# A minibinder for a bacterial virulence factor

The target is a bacterial virulence factor, or possibly one domain of it: MKKKIIKNKIIVYQAKNGAIELRGDVEKETIWATLDQISRVFGRDKSVISRHLKNIYKEGELNAKATVAKNATVQTEGVRHIERVIEYYNLDAMISVGYRVNSTTATKFRQWATKTLRQQLTLLVAESDPSHKERMIRLTLQLLKK

The starting binder is: MSKKIFKKMSKKKRKVLKLLEKAKKYAKKAYKKYKKSNPELAEKLKDIYLSLQILEVLVVASKDEEGAKEQIELLKEFIKILKELSQ

Co-folded model of the target and the binder:
């Protein structure tokens, strides 16, 4: 496993006010997000998010080596090669920032995430063996009563 | 300089987060069970696991608890099916 490179599935979530792209990392059992992506998820300026992260690490709530990953890329600008380092924050970092914000933007994306999960449940039932399908049909009929 | 402000968590928000942790546990267990024998199902379980993590972040950061009832019902359905798959 290469610690500097995150090779993961990109997950796109859409809501009325925009879309979010986040990275899933199955091997580390986490999601990863840049400061820009966290800012968009929570609807807060990057400076606000950065201040929360600074305080989180200063206070020892999280360990930066455990919750931050760096991805280095080389870009060509004219005739020069410039190395760009992009920092990604894991699930724990995002949750810790989340406790410090109260975001209307996150509420809207929450509705979209719920819709996505409902669609995934439907597909899961269709792919399961017949005994699970029978049980799921009974549960679905109970929910449709409402 | 003011200290960080922690928001108190409502009872419904705590229940959603508790069910999310349980759903993630069973999704991971079911994924491990099927990743070799049924790769197509395992991929769907992996997608569900990641979606549960994203919902967790959004629930923690949310202002509004209105969606909590719907989420509790959905997560209970997930747990029932994922638990059966993981056994």
């Amino acid at each position: 496993m290469k610690k500097k490179i995150i090779k993961n599935k990109i997950i796109v979530y859409q809501a009325k006010n925009g879309a979010i792209e986040l990275r899933g990392d199955v091997e580390k059992e986490t999601i990863w997000a840049t400061l820009d992506q966290i800012s968009r998820v929570f609807g807060r300026d990057k400076s606000v998010i950065s201040r929360h992260l600074k305080n989180i690490y200063k206070e020892g709530e999280l360990n930066a080596k455990a919750t931050v990953a760096k991805n280095a890329t080389v870009q060509t600008e004219g005739v020069r090669h410039i190395e760009r380092v992009i920092e990604y924050y894991n699930l724990d970092a995002m949750i810790s920032v989340g406790y410090r914000v109260n975001s209307t933007t996150a509420t809207k994306f929450r509705q979209w995430a719920t819709k996505t999960l409902r669609q995934q449940l439907t597909l899961l039932v269709a792919e399961s063996d017949p005994s699970h399908k029978e049980r799921m049909i009974r549960l679905t009929l109970q929910l449709l009563k409402k | 300089m003011s200290k960080k402000i922690f928001k108190k968590m409502s009872k419904k928000k705590r229940k959603v987060l508790k069910l999310l942790e349980k759903a993630k546990k069973y999704a991971k267990k079911a994924y491990k069970k099927y990743k070799k024998s049924n790769p197509e199902l395992a991929e769907k379980l992996k997608d569900i696991y990641l979606s549960l993590q994203i919902l967790e972040v959004l629930v923690v950061a949310s202002k509004d608890e209105e969606g909590a009832k719907e989420q509790i019902e959905l997560l209970k359905e997930f747990i029932k099916i994922l638990k059966e798959l993981s056994q």

All structures and outcomes described here come from computation, and none has been checked by experiment.

## K32→R + Q53→L

In the starting binder, the first template, K32 has no lasting target contact. Q53, in helix 3, lies against target T30, I31 and L91 and hydrogen-bonds to the backbone of E29.

The pair is predicted to be advantageous and becomes the template. R32 forms a salt bridge with target E29, while L53 gives up the hydrogen bond but keeps the other neighbors. Leucine plausibly suits this largely nonpolar patch, though either mutation could supply the gain.

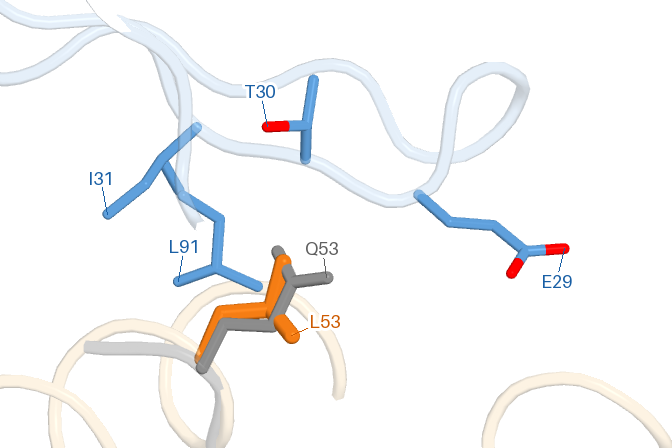
Q53→L beside target E29, T30, I31 and L91, with the old side chain gray, the new one orange and target residues blue. Only one of the repeated predictions is pictured each time, with dashes for its possible hydrogen bonds; the description keeps to bonds found in a majority of the models.

## K44→L + S51→T

Binder K44 forms a salt bridge with target E127. S51 touches target L117 and hydrogen-bonds to Q120.

The model finds binding about as likely as before, and the template stays. L44 trades the salt bridge for contact with target Q120, L123 and L124; T51 keeps its hydrogen bond and adds T116. The new packing may simply offset the lost charge pair.

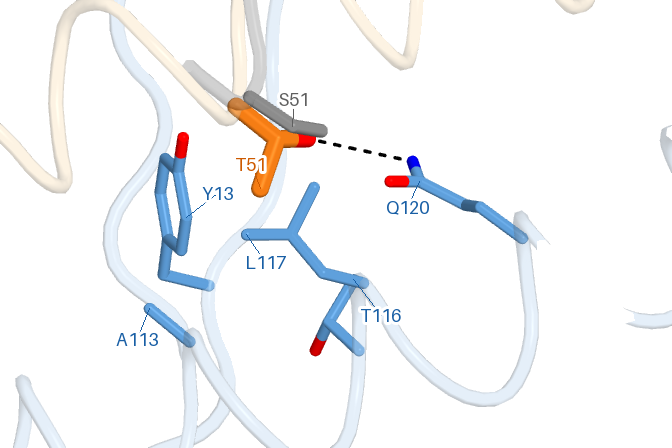
S51→T with target A113, T116, L117 and Q120.

## E66→A + E77→L

The binder's loop residue E66 hydrogen-bonds to target Q111, while E77, in helix 4, only grazes L121 and L144.

Both are predicted to be tolerated together, but are not kept. A66 loses the hydrogen bond, and L77 meets target L121, L139 and L143. A gain and a loss may cancel, or neither site may matter much.

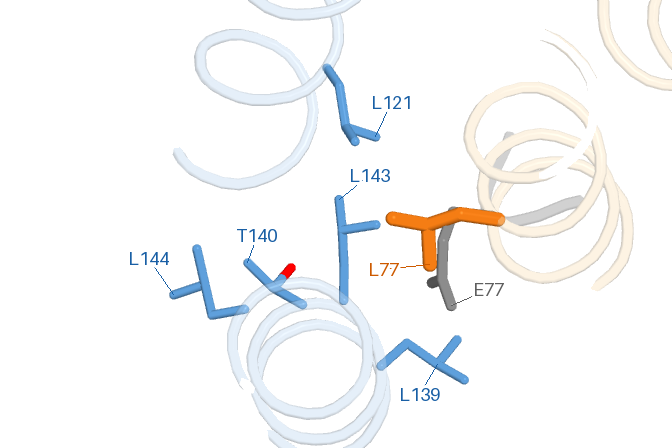
E77→L near target L121, L139 and L143.

## L17→F + L41→M

Both binder leucines are marginal: L17 brushes target Y99, and L41 brushes L124 and E127.

The computed effect is neutral, leaving the template unchanged. F17 only skims target I95, while M41 reaches L124 and S128. Extra contact at the rim apparently adds little.

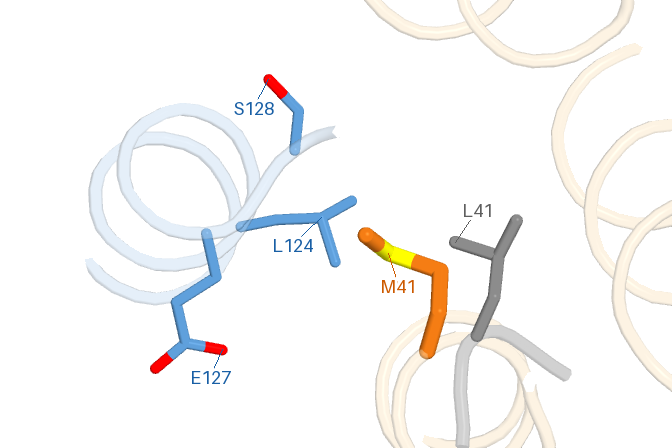
L41→M with target L124, E127 and S128.

## E65→D + Q71→M

Binder E65 has faint contact with target R110. Q71 rests against R110 and T114 and hydrogen-bonds to both.

This step is predicted to be tolerated and is not adopted. D65 remains peripheral, and M71 touches R110 without hydrogen bonding, which suggests that the glutamine's bonds are replaceable.

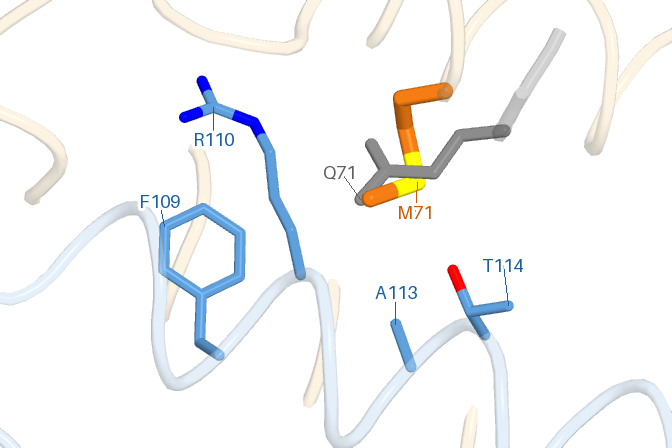
Q71→M beside target R110 and T114.

## L50→S + V60→L

Both positions lie in binder helix 3. L50 covers target G24 and V26, and V60 sits against I95, G98 and Y99.

By the model, this variant is far less likely to bind, and it is discarded. S50 scarcely reaches G24, and L60 retains only I95. Serine removes nonpolar surface, while leucine may fit poorly where the compact valine sat; this step cannot separate the two.

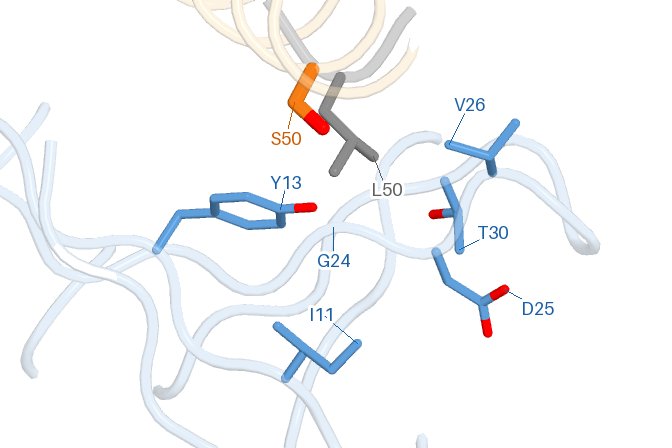
L50→S near target G24, D25 and V26.

## K35→N + L58→F

Binder K35 pairs with target E27, and L58 lies against A106, F109 and R110.

The prediction is essentially unchanged, so the template stands. N35 loses the salt bridge, while F58 keeps leucine's partners and adds target V41. The site seems to have room for a ring without clearly rewarding it.

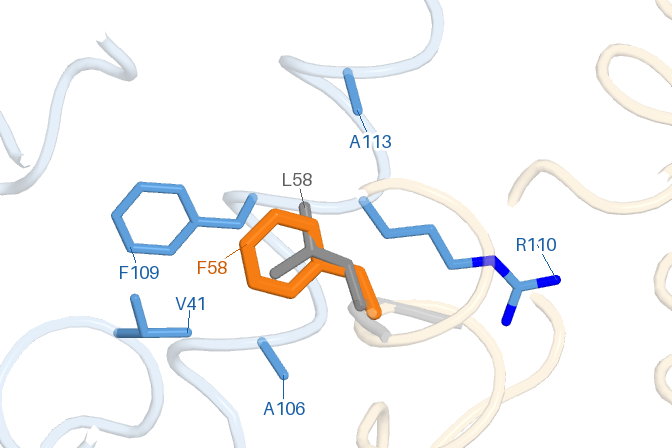
L58→F among target V41, A106, F109 and R110.

## I5→Y + S51→Y

Binder I5, in helix 1, touches target Y99. S51 contacts target L117 and Q120.

The two tyrosines are predicted to be tolerated but are not carried forward. Y5 keeps Y99 and hydrogen-bonds to target E61. Y51 meets I10, A113, T116 and L117, exchanging the Q120 hydrogen bond for bonds to the backbone of I11 and V12. The contacts do not explain why this richer interface brings no gain.

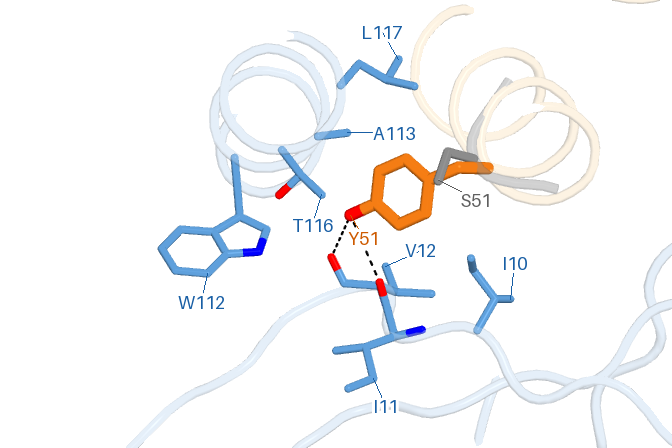
S51→Y with target I10, I11, V12, A113, T116 and L117.

## K46→S + K63→P

Binder K46 touches target V26. K63 runs along target N102, S103 and T104, and its backbone hydrogen-bonds to S103 and T107.

Computation shows no real difference, and the template is retained. S46 still reaches V26. P63, which has no backbone NH to donate, keeps only N102, so these loop hydrogen bonds appear dispensable.

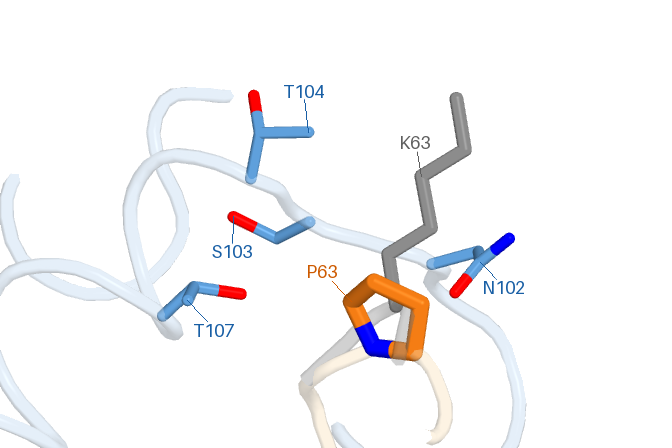
K63→P beside target N102, S103, T104 and T107.

## L58→I + V60→G + E77→I

In the template, L58 contacts target A106, F109 and R110, V60 contacts I95, G98 and Y99, and E77 lightly touches L121 and L144.

The combination is predicted to be severely damaging and is dropped. I58 keeps the same partners and I77 reaches target L143, but G60 all but loses the valine's patch. Position 60 is the likeliest cause, since both steps that alter it fare very poorly, although neither alters it alone.

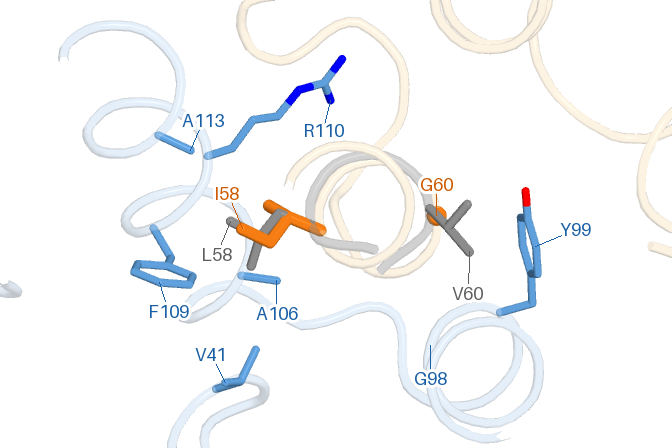
L58→I and V60→G with target G98, Y99, A106, F109 and R110.

## K44→H + L53→Q + E56→V

Binder K44 pairs with target E127, L53 lies against T30, I31 and L91, and E56 touches I95.

This set is computed to be unfavorable and is rejected. H44 contacts target L123 and E127 without a salt bridge, and V56 still touches I95. Q53 regains its bond to the E29 backbone but loses T30 and L91. That fits a preference for leucine at 53, though the other mutations may contribute.

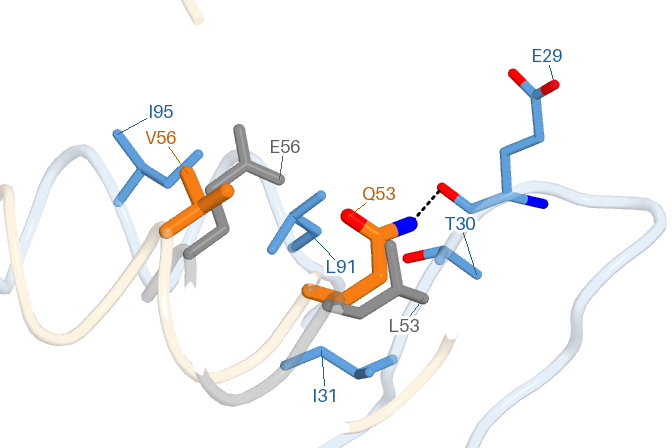
L53→Q and E56→V with target E29, T30, I31, L91 and I95.

## I54→F + F78→Y

Binder I54 touches target L22, and F78 rests on L117 and L121.

The mutations are predicted to be tolerated, and the template does not change. F54 extends to target Y13, I31 and V41, while Y78 adds hydrogen bonds to the backbone of L117 and L121. Both sites seem to accept more bulk without needing it.

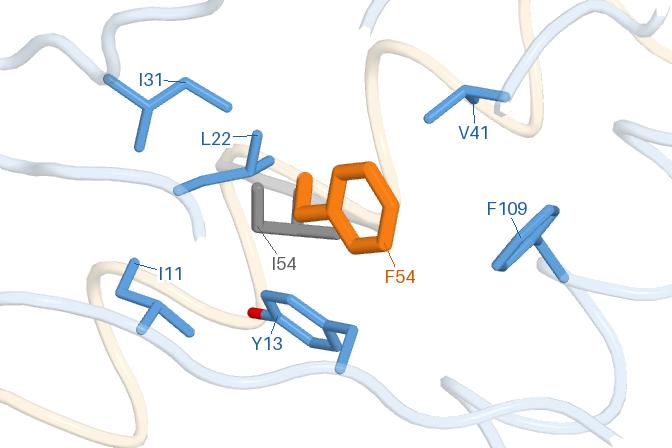
I54→F among target Y13, L22, I31 and V41.

## K8→A + S51→T + I81→N

Binder K8 has no persistent partner, S51 contacts target L117 and Q120, and I81 lies against L121, L124 and V125.

The variant is more likely to bind, by the model, and becomes the template. A8 touches target Y99, and binder M1 and I5 settle against I95 and S96. T51 adds T116, whereas N81 keeps only L121. Alanine may let helix 1 sit closer, but no mutation is isolated, and S51→T brought no gain alongside K44→L.

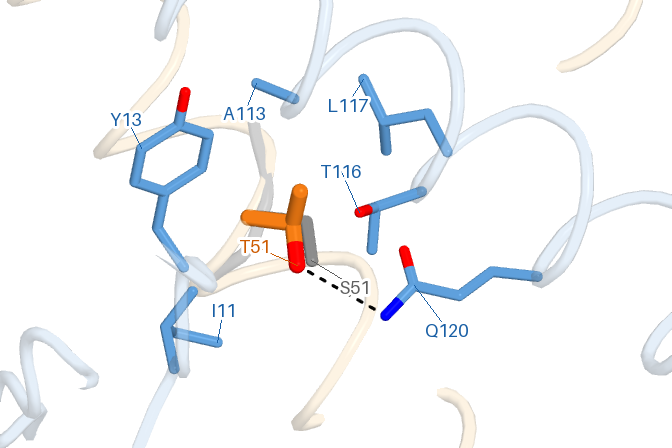
S51→T with target T116, L117 and Q120.

## M1→L + L53→M

Binder M1 rests on target I95, and L53 on T30, I31 and L91.

This step is computed to be unfavorable, so the template holds. M53 keeps those neighbors and adds E29, but L1 nearly loses I95, and binder I5 and A8 lose contacts with target I95, S96 and Y99. A loosened N-terminus or a poorer fit of flexible methionine at 53 could be responsible.

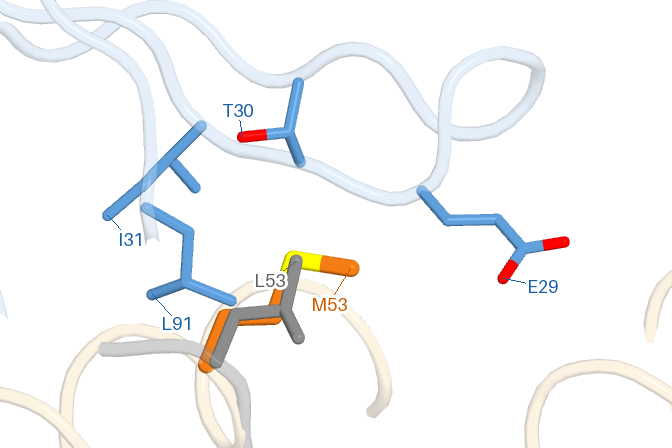
L53→M beside target E29, T30, I31 and L91.

## K13→M + L50→F

Binder K13 grazes target R110, while L50 now contacts target K9, I11 and G24.

The predicted effect is negligible, and neither mutation is kept. M13 has no stable partner. F50 spreads across target I11, G24, D25 and V26, presumably serving as well as leucine on this strand surface.

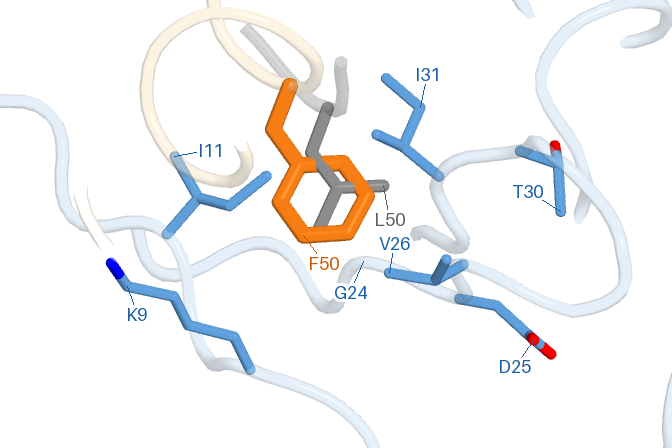
L50→F over target I11, G24, D25 and V26.

## D47→Q + Q71→E

Binder D47 forms a salt bridge with target K9, and Q71 hydrogen-bonds to R110 and T114.

The pair is predicted to be tolerated without displacing the template. Q47 loses its salt bridge, while E71 gains one with R110 and still bonds to T114. One charge pair may compensate for the other.

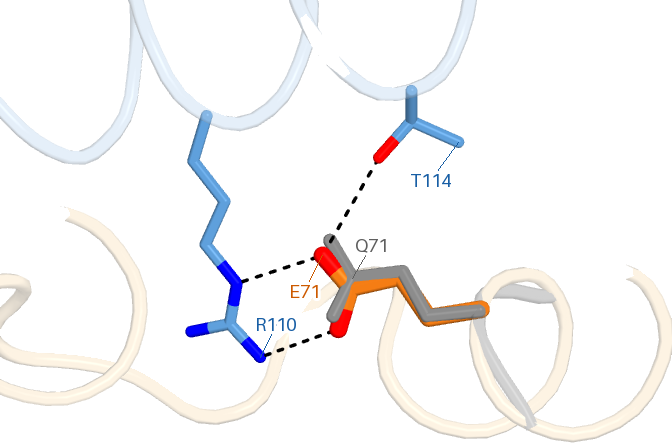
Q71→E with target R110 and T114.

## D47→Q + L50→V + Q71→E

The same two mutations are joined by one at binder L50, which touches target K9, I11 and G24.

Again the computed outcome matches the template, which stays. Q47 is largely disengaged, E71 pairs with R110, and V50 retains only G24. Comparison with the previous step suggests that valine suffices at 50, adding to the suspicion that V60→L caused the earlier large loss.

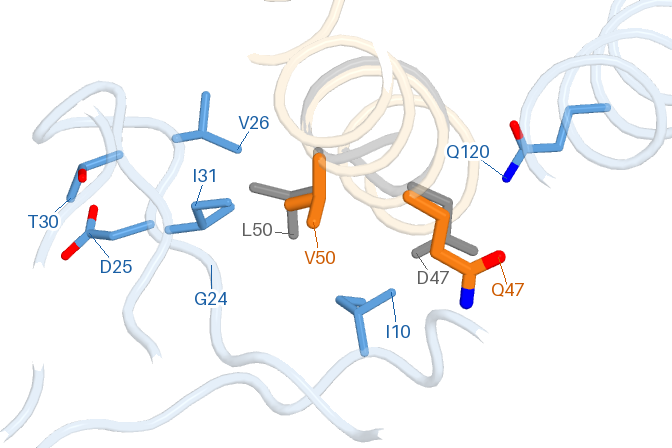
L50→V and D47→Q near target I10, G24, V26 and Q120.

## K44→L + L58→G

Binder K44 pairs with target E127, and L58 contacts A106, F109 and R110.

This step is predicted to be advantageous and is adopted. L44 lies against target Q120, L123 and L124. G58 hardly touches its former partners, while binder T51 gains A113 and L50 regains V26. Removing the side chain may let helix 3 seat differently, though glycine usually destabilizes helices. K44→L brought no gain with S51→T on an earlier template, so the credit remains uncertain.

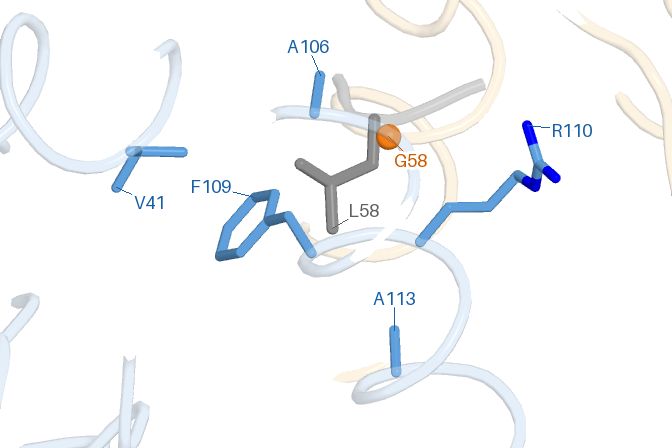
L58→G beside target A106, F109 and R110.

## The resulting design

The best design carries K8→A + K32→R + K44→L + S51→T + Q53→L + L58→G + I81→N. By the model, it is far more likely to bind than the starting binder, and its interface is confidently predicted.

Its sequence is: MSKKIFKAMSKKKRKVLKLLEKAKKYAKKAYRKYKKSNPELAELLKDIYLTLLILEVGVVASKDEEGAKEQIELLKEFIKNLKELSQ

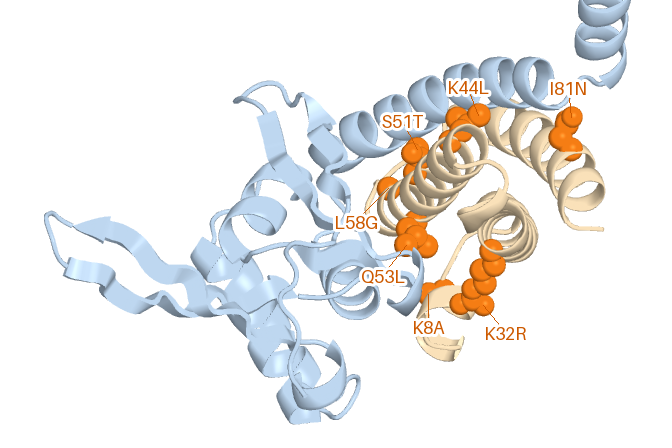
The whole final complex, with the target pale blue, the binder pale orange and side chains that differ from the start as orange spheres.

## What this target wants

The predictions favor a largely nonpolar face on binder helix 3. Valine at 60, against target I95 and Y99, and leucine at 53, against T30, I31 and L91, look most important, although both inferences rest on combined mutations. Binder I54 and V57 contact target F109, while I48, L52, L55, L74 and F78 cover the helix bearing L117, L121 and L124. Most of these were never varied.

Position 50 accepts nonpolar residues of several sizes, and 51 accepts serine, threonine or tyrosine. The best design also has leucine at 44, glycine at 58 and alanine at 8, where helix 1 meets target Y99. Salt bridges and hydrogen bonds at the rim appear exchangeable.

The predictions argue against enlarging or removing the side chain at 60, replacing leucine at 53 and, more tentatively, placing serine at 50 or loosening the N-terminus. Adding bulk merely to make more contacts brings no computed benefit.